What makes a nanobody a better partner for a Vibrio deacylase

The surface in question is mostly greasy, with charge around it. V17, L35, W37, L65, L67 and I85 of the target lie on strands and offer oily side chains. Around them sit basic residues (R21, K39, R62, R75, R83) and two acids, E16 and E33. The target is a deacylase from Vibrio, possibly one domain of it, and the binder is a nanobody. Residues are numbered sequentially along each chain.

Target: MRAVVEVESLLFEGKEVTSIRAITGGFYRPQVELLQWVKEGDLLSVQTDAFGREVRRYLAPREGLVLSLNVEPMRATGALIVRLIH

Starting binder: QVQLQESGGGVVGPGGSLRLACAFSGRYSSDLVIAWFRQTPGEERDFVAAILFSSGRTSYGDFVEGRFTITRDNAKNTVNLQMNFLKPEDTADYYCAAIEILSEDGFDFYWGQGTQVTVSS

In silico complex, binder last:
Amino acid sequence: MRAVVEVESLLFEGKEVTSIRAITGGFYRPQVELLQWVKEGDLLSVQTDAFGREVRRYLAPREGLVLSLNVEPMRATGALIVRLIH
Amino acid sequence: QVQLQESGGGVVGPGGSLRLACAFSGRYSSDLVIAWFRQTPGEERDFVAAILFSSGRTSYGDFVEGRFTITRDNAKNTVNLQMNFLKPEDTADYYCAAIEILSEDGFDFYWGQGTQVTVSS
Repeated sequence: MRAVVEVESLLFEGKEVTSIRAITGGFYRPQVELLQWVKEGDLLSVQTDAFGREVRRYLAPREGLVLSLNVEPMRATGALIVRLIH
Repeated sequence: QVQLQESGGGVVGPGGSLRLACAFSGRYSSDLVIAWFRQTPGEERDFVAAILFSSGRTSYGDFVEGRFTITRDNAKNTVNLQMNFLKPEDTADYYCAAIEILSEDGFDFYWGQGTQVTVSS
């Protein structure tokens, strides 16, 4: 199993928002809920293959409040997975 | 646009209680998250608590440890923060913020002016 930390902050130049996006297309299962306060290193989402095997983990790069997360499990490359505010 | 007015700050002894209020008004097109943050001079803001105004779903910062309760009053467009068992380290400026969720990719932030809470022996 591989664990990869993916942080997408290039879309927002301010310090208050982090957008985490799918590195590759696939199935994404949120491990957090809206308005959950997460800490640095908390598991945010798991990417699986078509057989449900874990391919990748997405971790919180710093603590923050979960403002958005994907409803549809299938995400294209670059699609939003989790958004945090700080 | 959303306008915010905080109230309820003050000075209390350790172990005391205060109730902060955040009254909001104006126009908003979707649901609001109302949040409390606090800040001491020279430090970044700490998350205190949040509530999704439509559903009442809540979240708290870890340091709260069950001492604070955030609630809503739909009739008055007010969110309250009941703070119990206050400690000197809770001394800070407390800010109310409103986050208007516009779409999956869109949101706006609105900040109040803050209300001071001082806990001293």

In the starting binder, V33 in CDR1 rests on the target's L35. S59 in CDR2 packs there too and hydrogen-bonds to L35's backbone. In CDR3, I99, I101, F107 and F109 cover the greasy strands, while E104 and D105 pair with R75 and R83. In the framework, F47 meets W37 and L65, and D62 pairs with K39. Every structure and every verdict here is a prediction model's opinion of the interface; none is a laboratory measurement.

Is the L52V/D105F version a better binder than the parent sequence? No, it is predicted to be poorer, so the parent stays. In the parent, D105 forms a salt bridge with the target's R83, and L52, in CDR2, only grazes L35. The variant's own pose is too uncertain to read. Phenylalanine has no charge to offer an arginine, which may be part of the trouble, but L52V changes too.

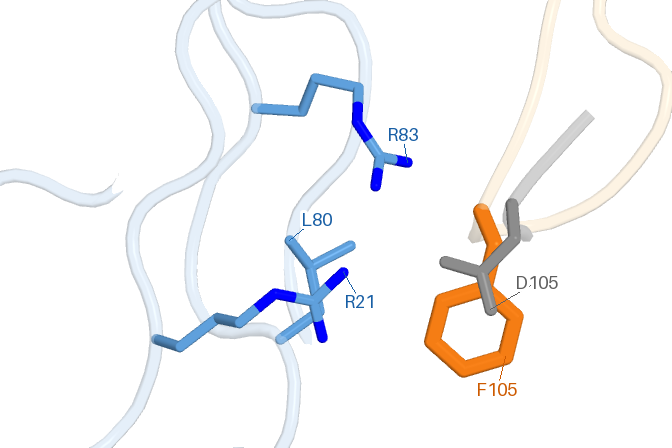
D105F, with the old side chain gray, the new one orange and the target's R21, L80 and R83 blue, the variant being laid onto the earlier pose. Here and below, any dashes link polar atoms that lie close in one sampled model; the discussion ignores those that don't recur across predictions.

Describe the change in predicted affinity resulting from L52M. It holds steady, and the parent sequence is kept. L52 has a light contact with L35; M52 has light contacts with L34 and L35. One flexible, oily side chain replaces another, which probably explains why so little changes.

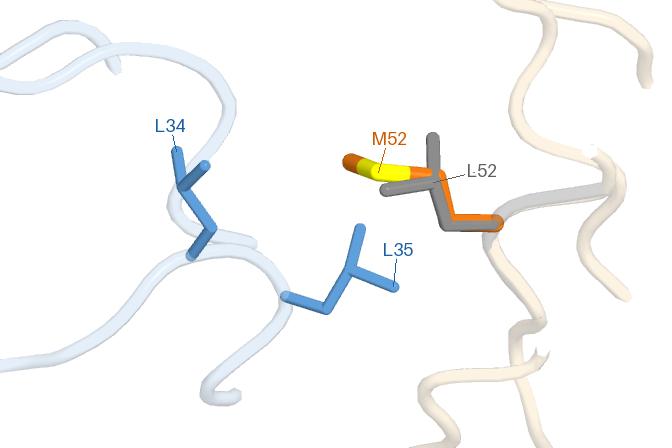
L52M beside the target's L34 and L35, with the old binder laid onto the new pose.

How would F109L change the binder's engagement with the target? The model expects it to strengthen, and L109 joins the parent sequence. F109, late in CDR3, packs on V17 and I85; L109 keeps I85 and touches E16 instead of V17. Elsewhere, F37 reaches H86 and D105's backbone hydrogen-bonds to R83, though F107 loses L67. Perhaps the smaller side chain lets its neighbors settle better.

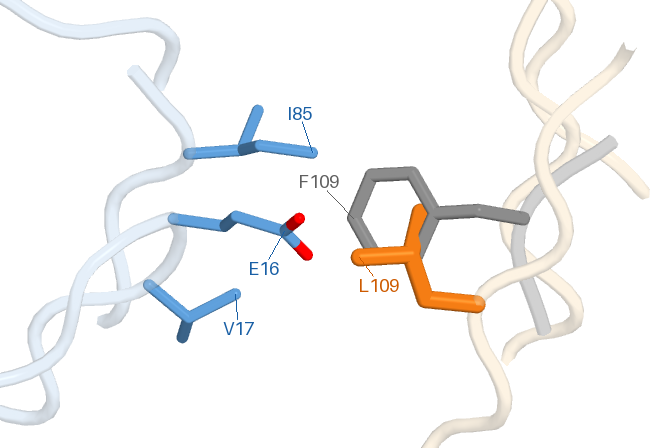
F109L beside the target's E16, V17 and I85.

Does L52N/E104D/D105P/F107Q help or harm binding? It harms it, by prediction, and the parent sequence stands. The parent's E104 pairs with R75 and hydrogen-bonds to V71's backbone, D105 pairs with R21, and F107 packs on V17 and R83. The variant gives no pose worth trusting. Proline lacks the charge D105 offers and glutamine is more polar than F107, so both are plausible culprits, but four mutations arrive together.

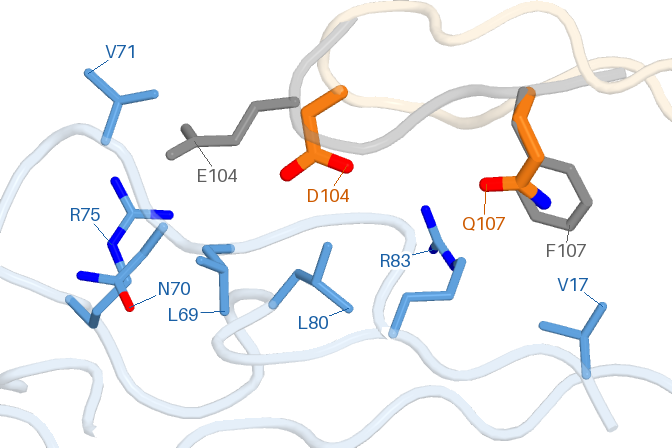
E104D and F107Q, laid onto the earlier pose, near the target's V17, L69, N70, V71, R75, L80 and R83.

Does V33I reduce binding to the target? No, the prediction is that it increases it, and I33 is carried forward. V33 packs on L35 alone, whereas I33 packs on both L35 and L67. The added carbon likely buys more greasy contact on a greasy patch.

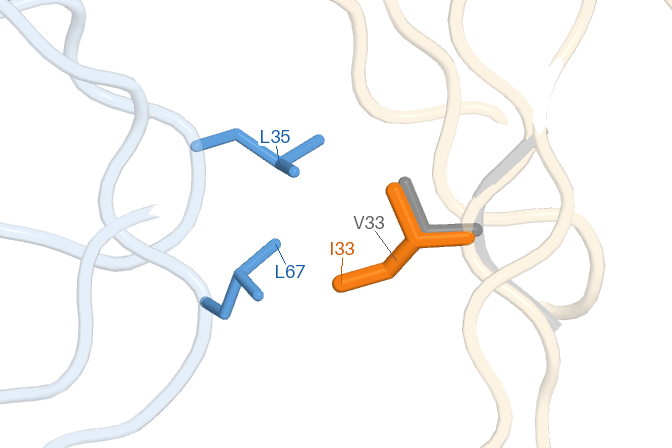
V33I beside the target's L35 and L67.

Is the I33G/A50V/I101G/F107V version better than the parent sequence? No, it is predicted to be far poorer, and nothing is carried forward. I33 covers L35 and L67, F107 covers V17 and R83, and A50 and I101 make lighter contacts. No reliable pose shows what replaces them. Glycine has no side chain to bury, so the two glycines probably cost greasy contact, though the step cannot divide the blame.

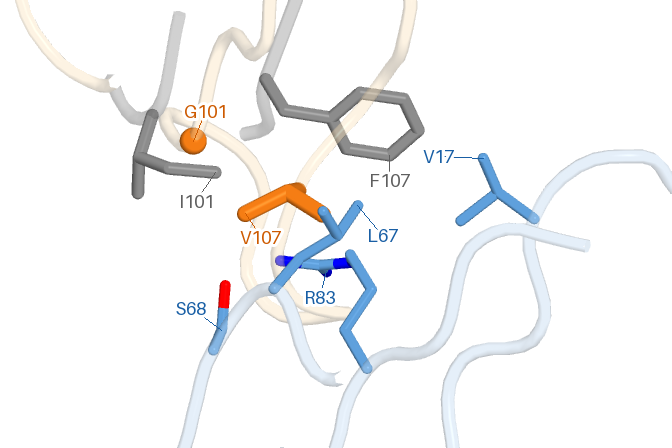
F107V and I101G, laid onto the earlier pose, near the target's V17, L67, S68 and R83.

What happens to predicted affinity with A50N/I99M? It falls a long way, and the parent sequence remains. A50, in CDR2, lightly touches L35 and L65; I99, in CDR3, packs on L67 and I85. The variant's contacts cannot be read with confidence. Asparagine puts a polar group near two leucines, a likely cost, but I99M may matter as much.

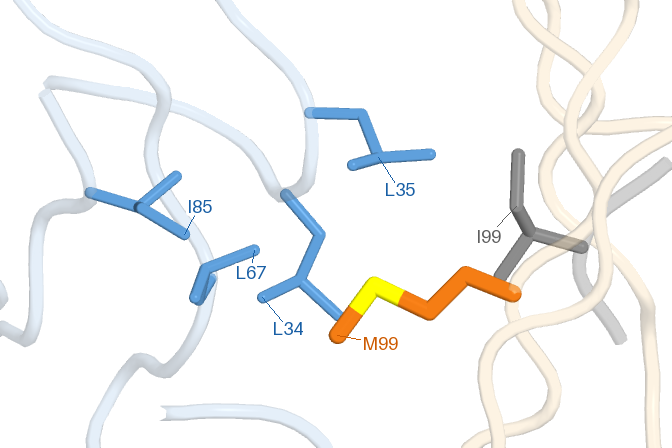
I99M near the target's L34, L35, L67 and I85.

How would I33W/L52V/D105E/G106D change engagement? It weakens it, according to the model, so I33 and its companions stay. Yet W33 spreads over L34, L35, V66 and L67, V52 packs on L35, and E105 keeps the salt bridge to R21 while its backbone bonds to R83. Against that, E104 loses its backbone bond to R83, and the binder's D46 comes near the target's E63, where like charges may repel. The contacts do not settle the matter.

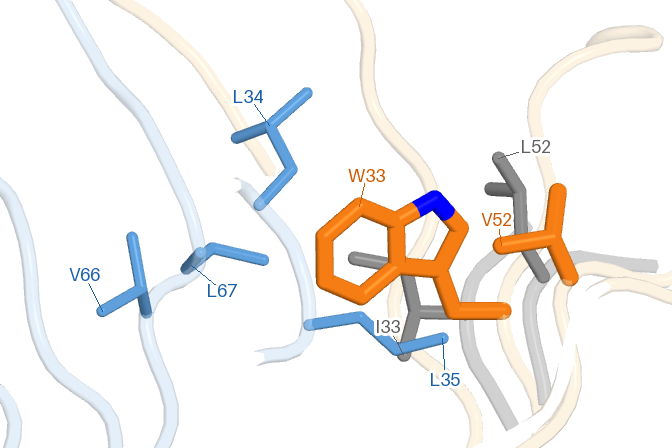
I33W and L52V beside the target's L34, L35, V66 and L67.

Would S59Y/L109R help or harm? It harms badly, in the model's view, and the parent sequence is unchanged. S59 packs on L35 and hydrogen-bonds to its backbone; Y59 packs on L35 and Q36 without that bond. R109 still packs on I85, but an arginine's charge probably sits poorly against an isoleucine. I33 also loses L67, and R45 loses its salt bridge with E16. New contacts from D105 and F107 do not rescue the pair.

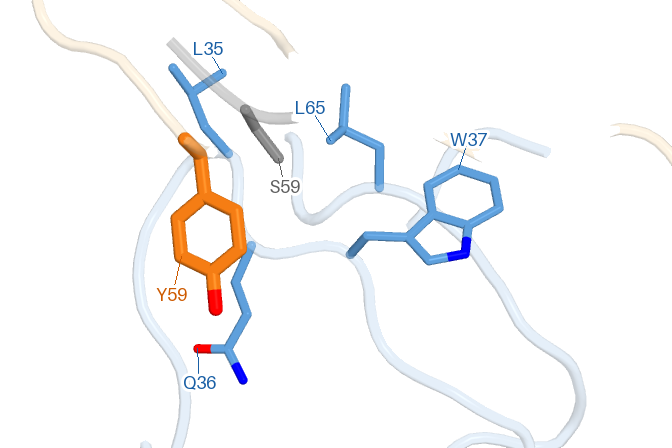
S59Y near the target's L35, Q36, W37 and L65.

Does S59R, on its own, reduce binding? Yes, by a large margin in the prediction, and S59 stays. R59 gains a salt bridge with E33 and still packs on L35, but the hydrogen bond to L35's backbone goes, as does R45's bridge to E16. The likely reading is that one new charge pair does not repay those two losses.

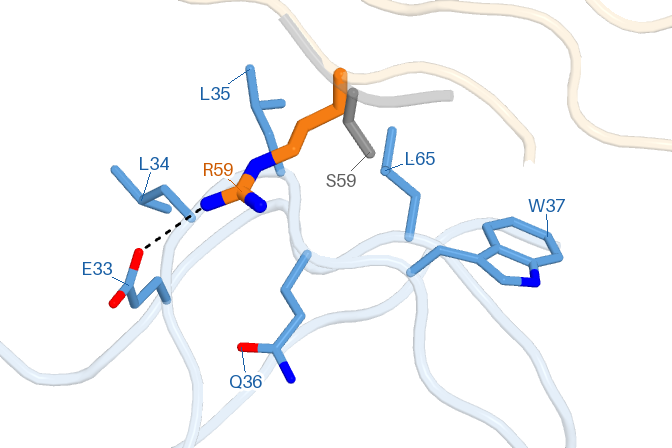
S59R near the target's E33, L34, L35, Q36, W37 and L65.

Is the L52G version a better binder than the parent sequence? No, it is predicted to be poorer, and L52 remains. L52 lightly touches L34 and L35; G52 reaches only L35, and R57 next door loses its hydrogen bond to L34's backbone. Having no side chain, glycine probably gives up what little oily cover this position provides.

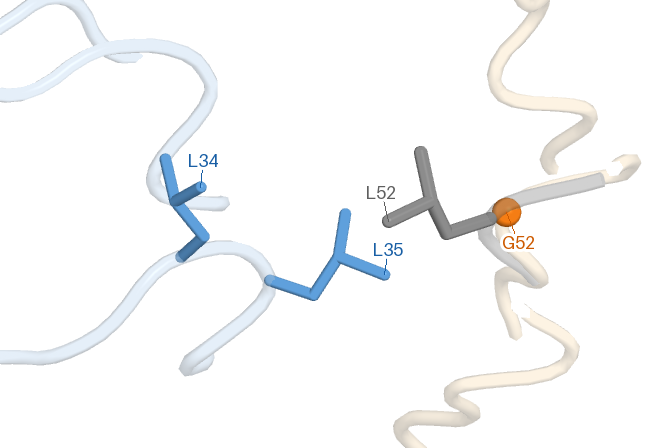
L52G beside the target's L34 and L35.

How does predicted affinity respond to L52D/R57K/L102P/F107L? It falls, and the parent sequence is retained. K57 keeps R57's salt bridge with E33, its bond to L34's backbone and its packing on L35. Residue 102 has no steady contact before or after, and L107 trades V17 for L67 while holding R83. D52 sets a charge against the greasy L35, a reasonable suspect, though the mutations are not separated.

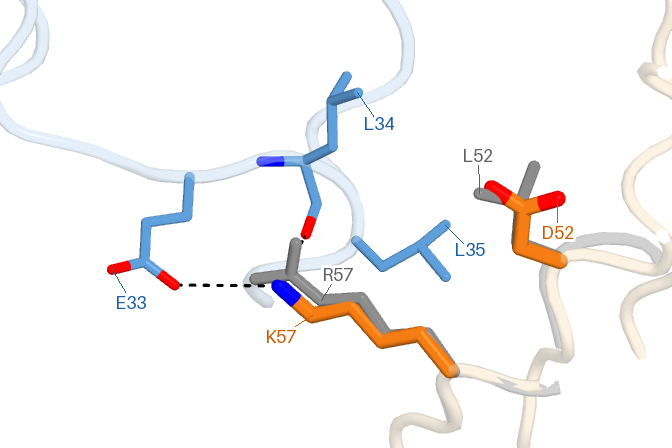
R57K and L52D beside the target's E33, L34 and L35.

How would E100D/F107L change engagement? It is predicted to strengthen, and both mutations enter the parent sequence. Residue 100 has no steady contact either way, and L107 packs on V17 and R83 just as F107 does. Around them, I101 now packs on L67, and the backbones of S103 and E104 bond to R83 and R21. A smaller oily side chain may let the loop sit closer, but the pair shares the credit.

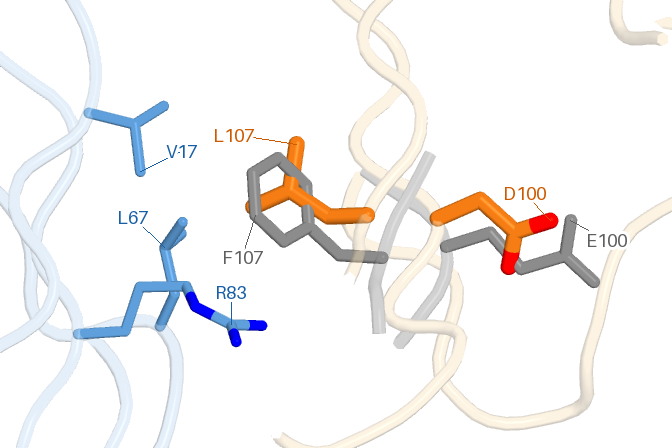
F107L and E100D near the target's V17, L67 and R83.

Does F53W/R57K/I101L/L102P help or harm? It helps, the model predicts, and all four are carried forward. L101 packs on L67 as I101 does, and positions 53 and 102 have no steady contact before or after. K57 only brushes E33, L34 and L35, losing R57's salt bridge and hydrogen bond. Backbone bonds to R83 move from S103 and E104 to D105 and G106, and E104's to R21 disappears. The contacts do not show which mutation earns the gain.

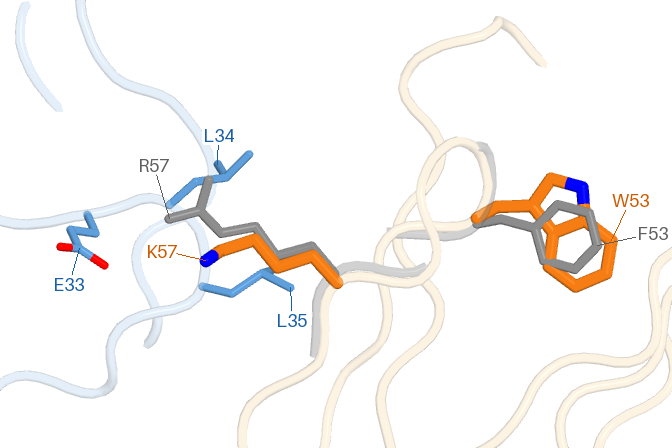
R57K and F53W near the target's E33, L34 and L35.

Does A50S reduce binding? Yes, so the model says, and A50 is kept. Both side chains lightly touch the same residues, L35 and L65, so the contact list shows no difference. The added hydroxyl is polar in greasy company, which may be the cost.

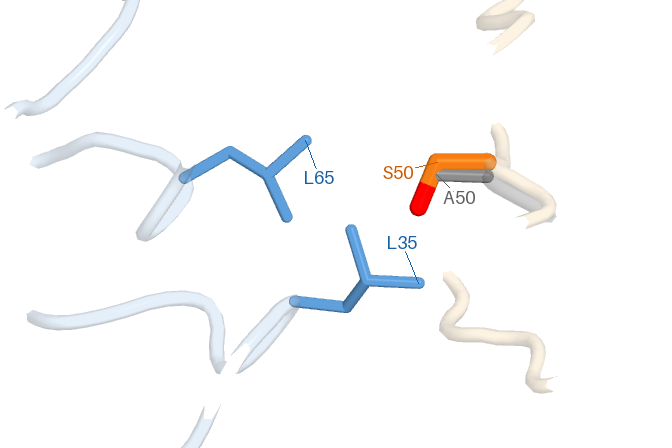
A50S beside the target's L35 and L65.

Is L52I/T58V/L101V/L107N better than the parent sequence? No, it is predicted to be far poorer, and the parent stays. I52 packs more fully on L34 and L35, V58 touches L35 as lightly as T58, and K57 gains a bond to L34's backbone. But V101 only brushes L67, N107 loses V17 and merely touches R83, and D105's backbone bond to R83 goes. Less oily cover from CDR3 is the probable cause, shared among the mutations.

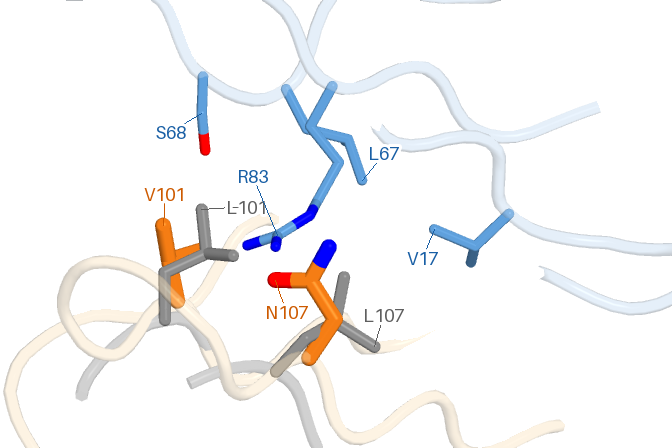
L107N and L101V near the target's V17, L67, S68 and R83.

And the predicted affinity after K57M? It holds steady, so the parent sequence keeps K57. M57 packs on L34 and L35 where K57 only brushes them, and A50 now packs on L35. Perhaps the extra greasy contact is offset by giving up a positive charge near E33.

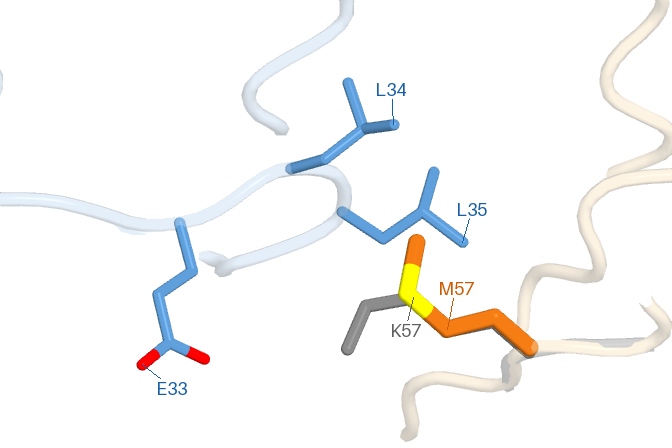
K57M beside the target's E33, L34 and L35.

How would S59N change engagement? It weakens it, by prediction, and S59 stays. N59 still hydrogen-bonds to L35's backbone and packs on L35, so the local contacts do not explain the result. The one recorded loss is distant: L101 no longer packs on L67. Asparagine's larger size may matter, but that is a guess.

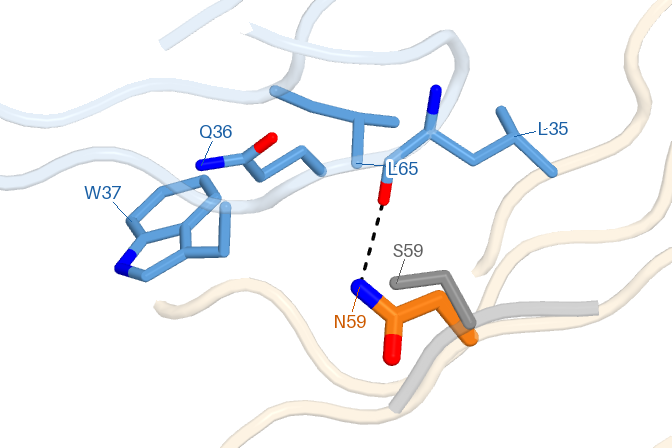
S59N near the target's L35, Q36, W37 and L65.

The best design is therefore the parent sequence as it stands after F53W/R57K/I101L/L102P, and it is predicted to be far better than the starting binder.

Final binder: QVQLQESGGGVVGPGGSLRLACAFSGRYSSDLIIAWFRQTPGEERDFVAAILWSSGKTSYGDFVEGRFTITRDNAKNTVNLQMNFLKPEDTADYYCAAIDLPSEDGLDLYWGQGTQVTVSS

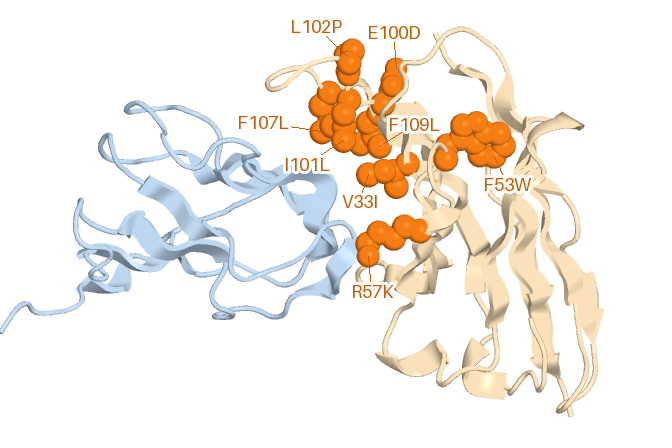
The whole final complex, with the target pale blue, the binder pale orange and the side chains that differ from the start shown as orange spheres.

So what does this target want from a binder? Above all, the predictions favor medium-sized, oily side chains against its greasy strands. Isoleucine at 33 covers L35 and L67, I99 covers L67 and I85, L101 covers L67, L107 reaches V17, and L109 rests on I85. The gains at 33 and 109 come from single mutations; those at 101 and 107 come in company. F47, never changed, holds W37 and L65.

Position 59 favors a small serine that bonds to L35's backbone: asparagine and arginine each do worse alone, and tyrosine does worse alongside L109R. Position 50 favors alanine, since serine alone is worse. Position 52 tolerates leucine or methionine but not glycine, and position 57 accepts lysine or methionine about equally.

Charge belongs at the rim. D105 faces R21, E104 faces R75, D62 faces K39 and R45 faces E16. Replacements at 104 and 105 appear only in losing combinations, so keeping both acids is the cautious choice rather than a proven need. The predictions advise against glycine, polar or charged side chains over the greasy strands, and against bulk at 59. More contacts alone are no guarantee, as the tryptophan at 33 shows, though it too is tried only in company.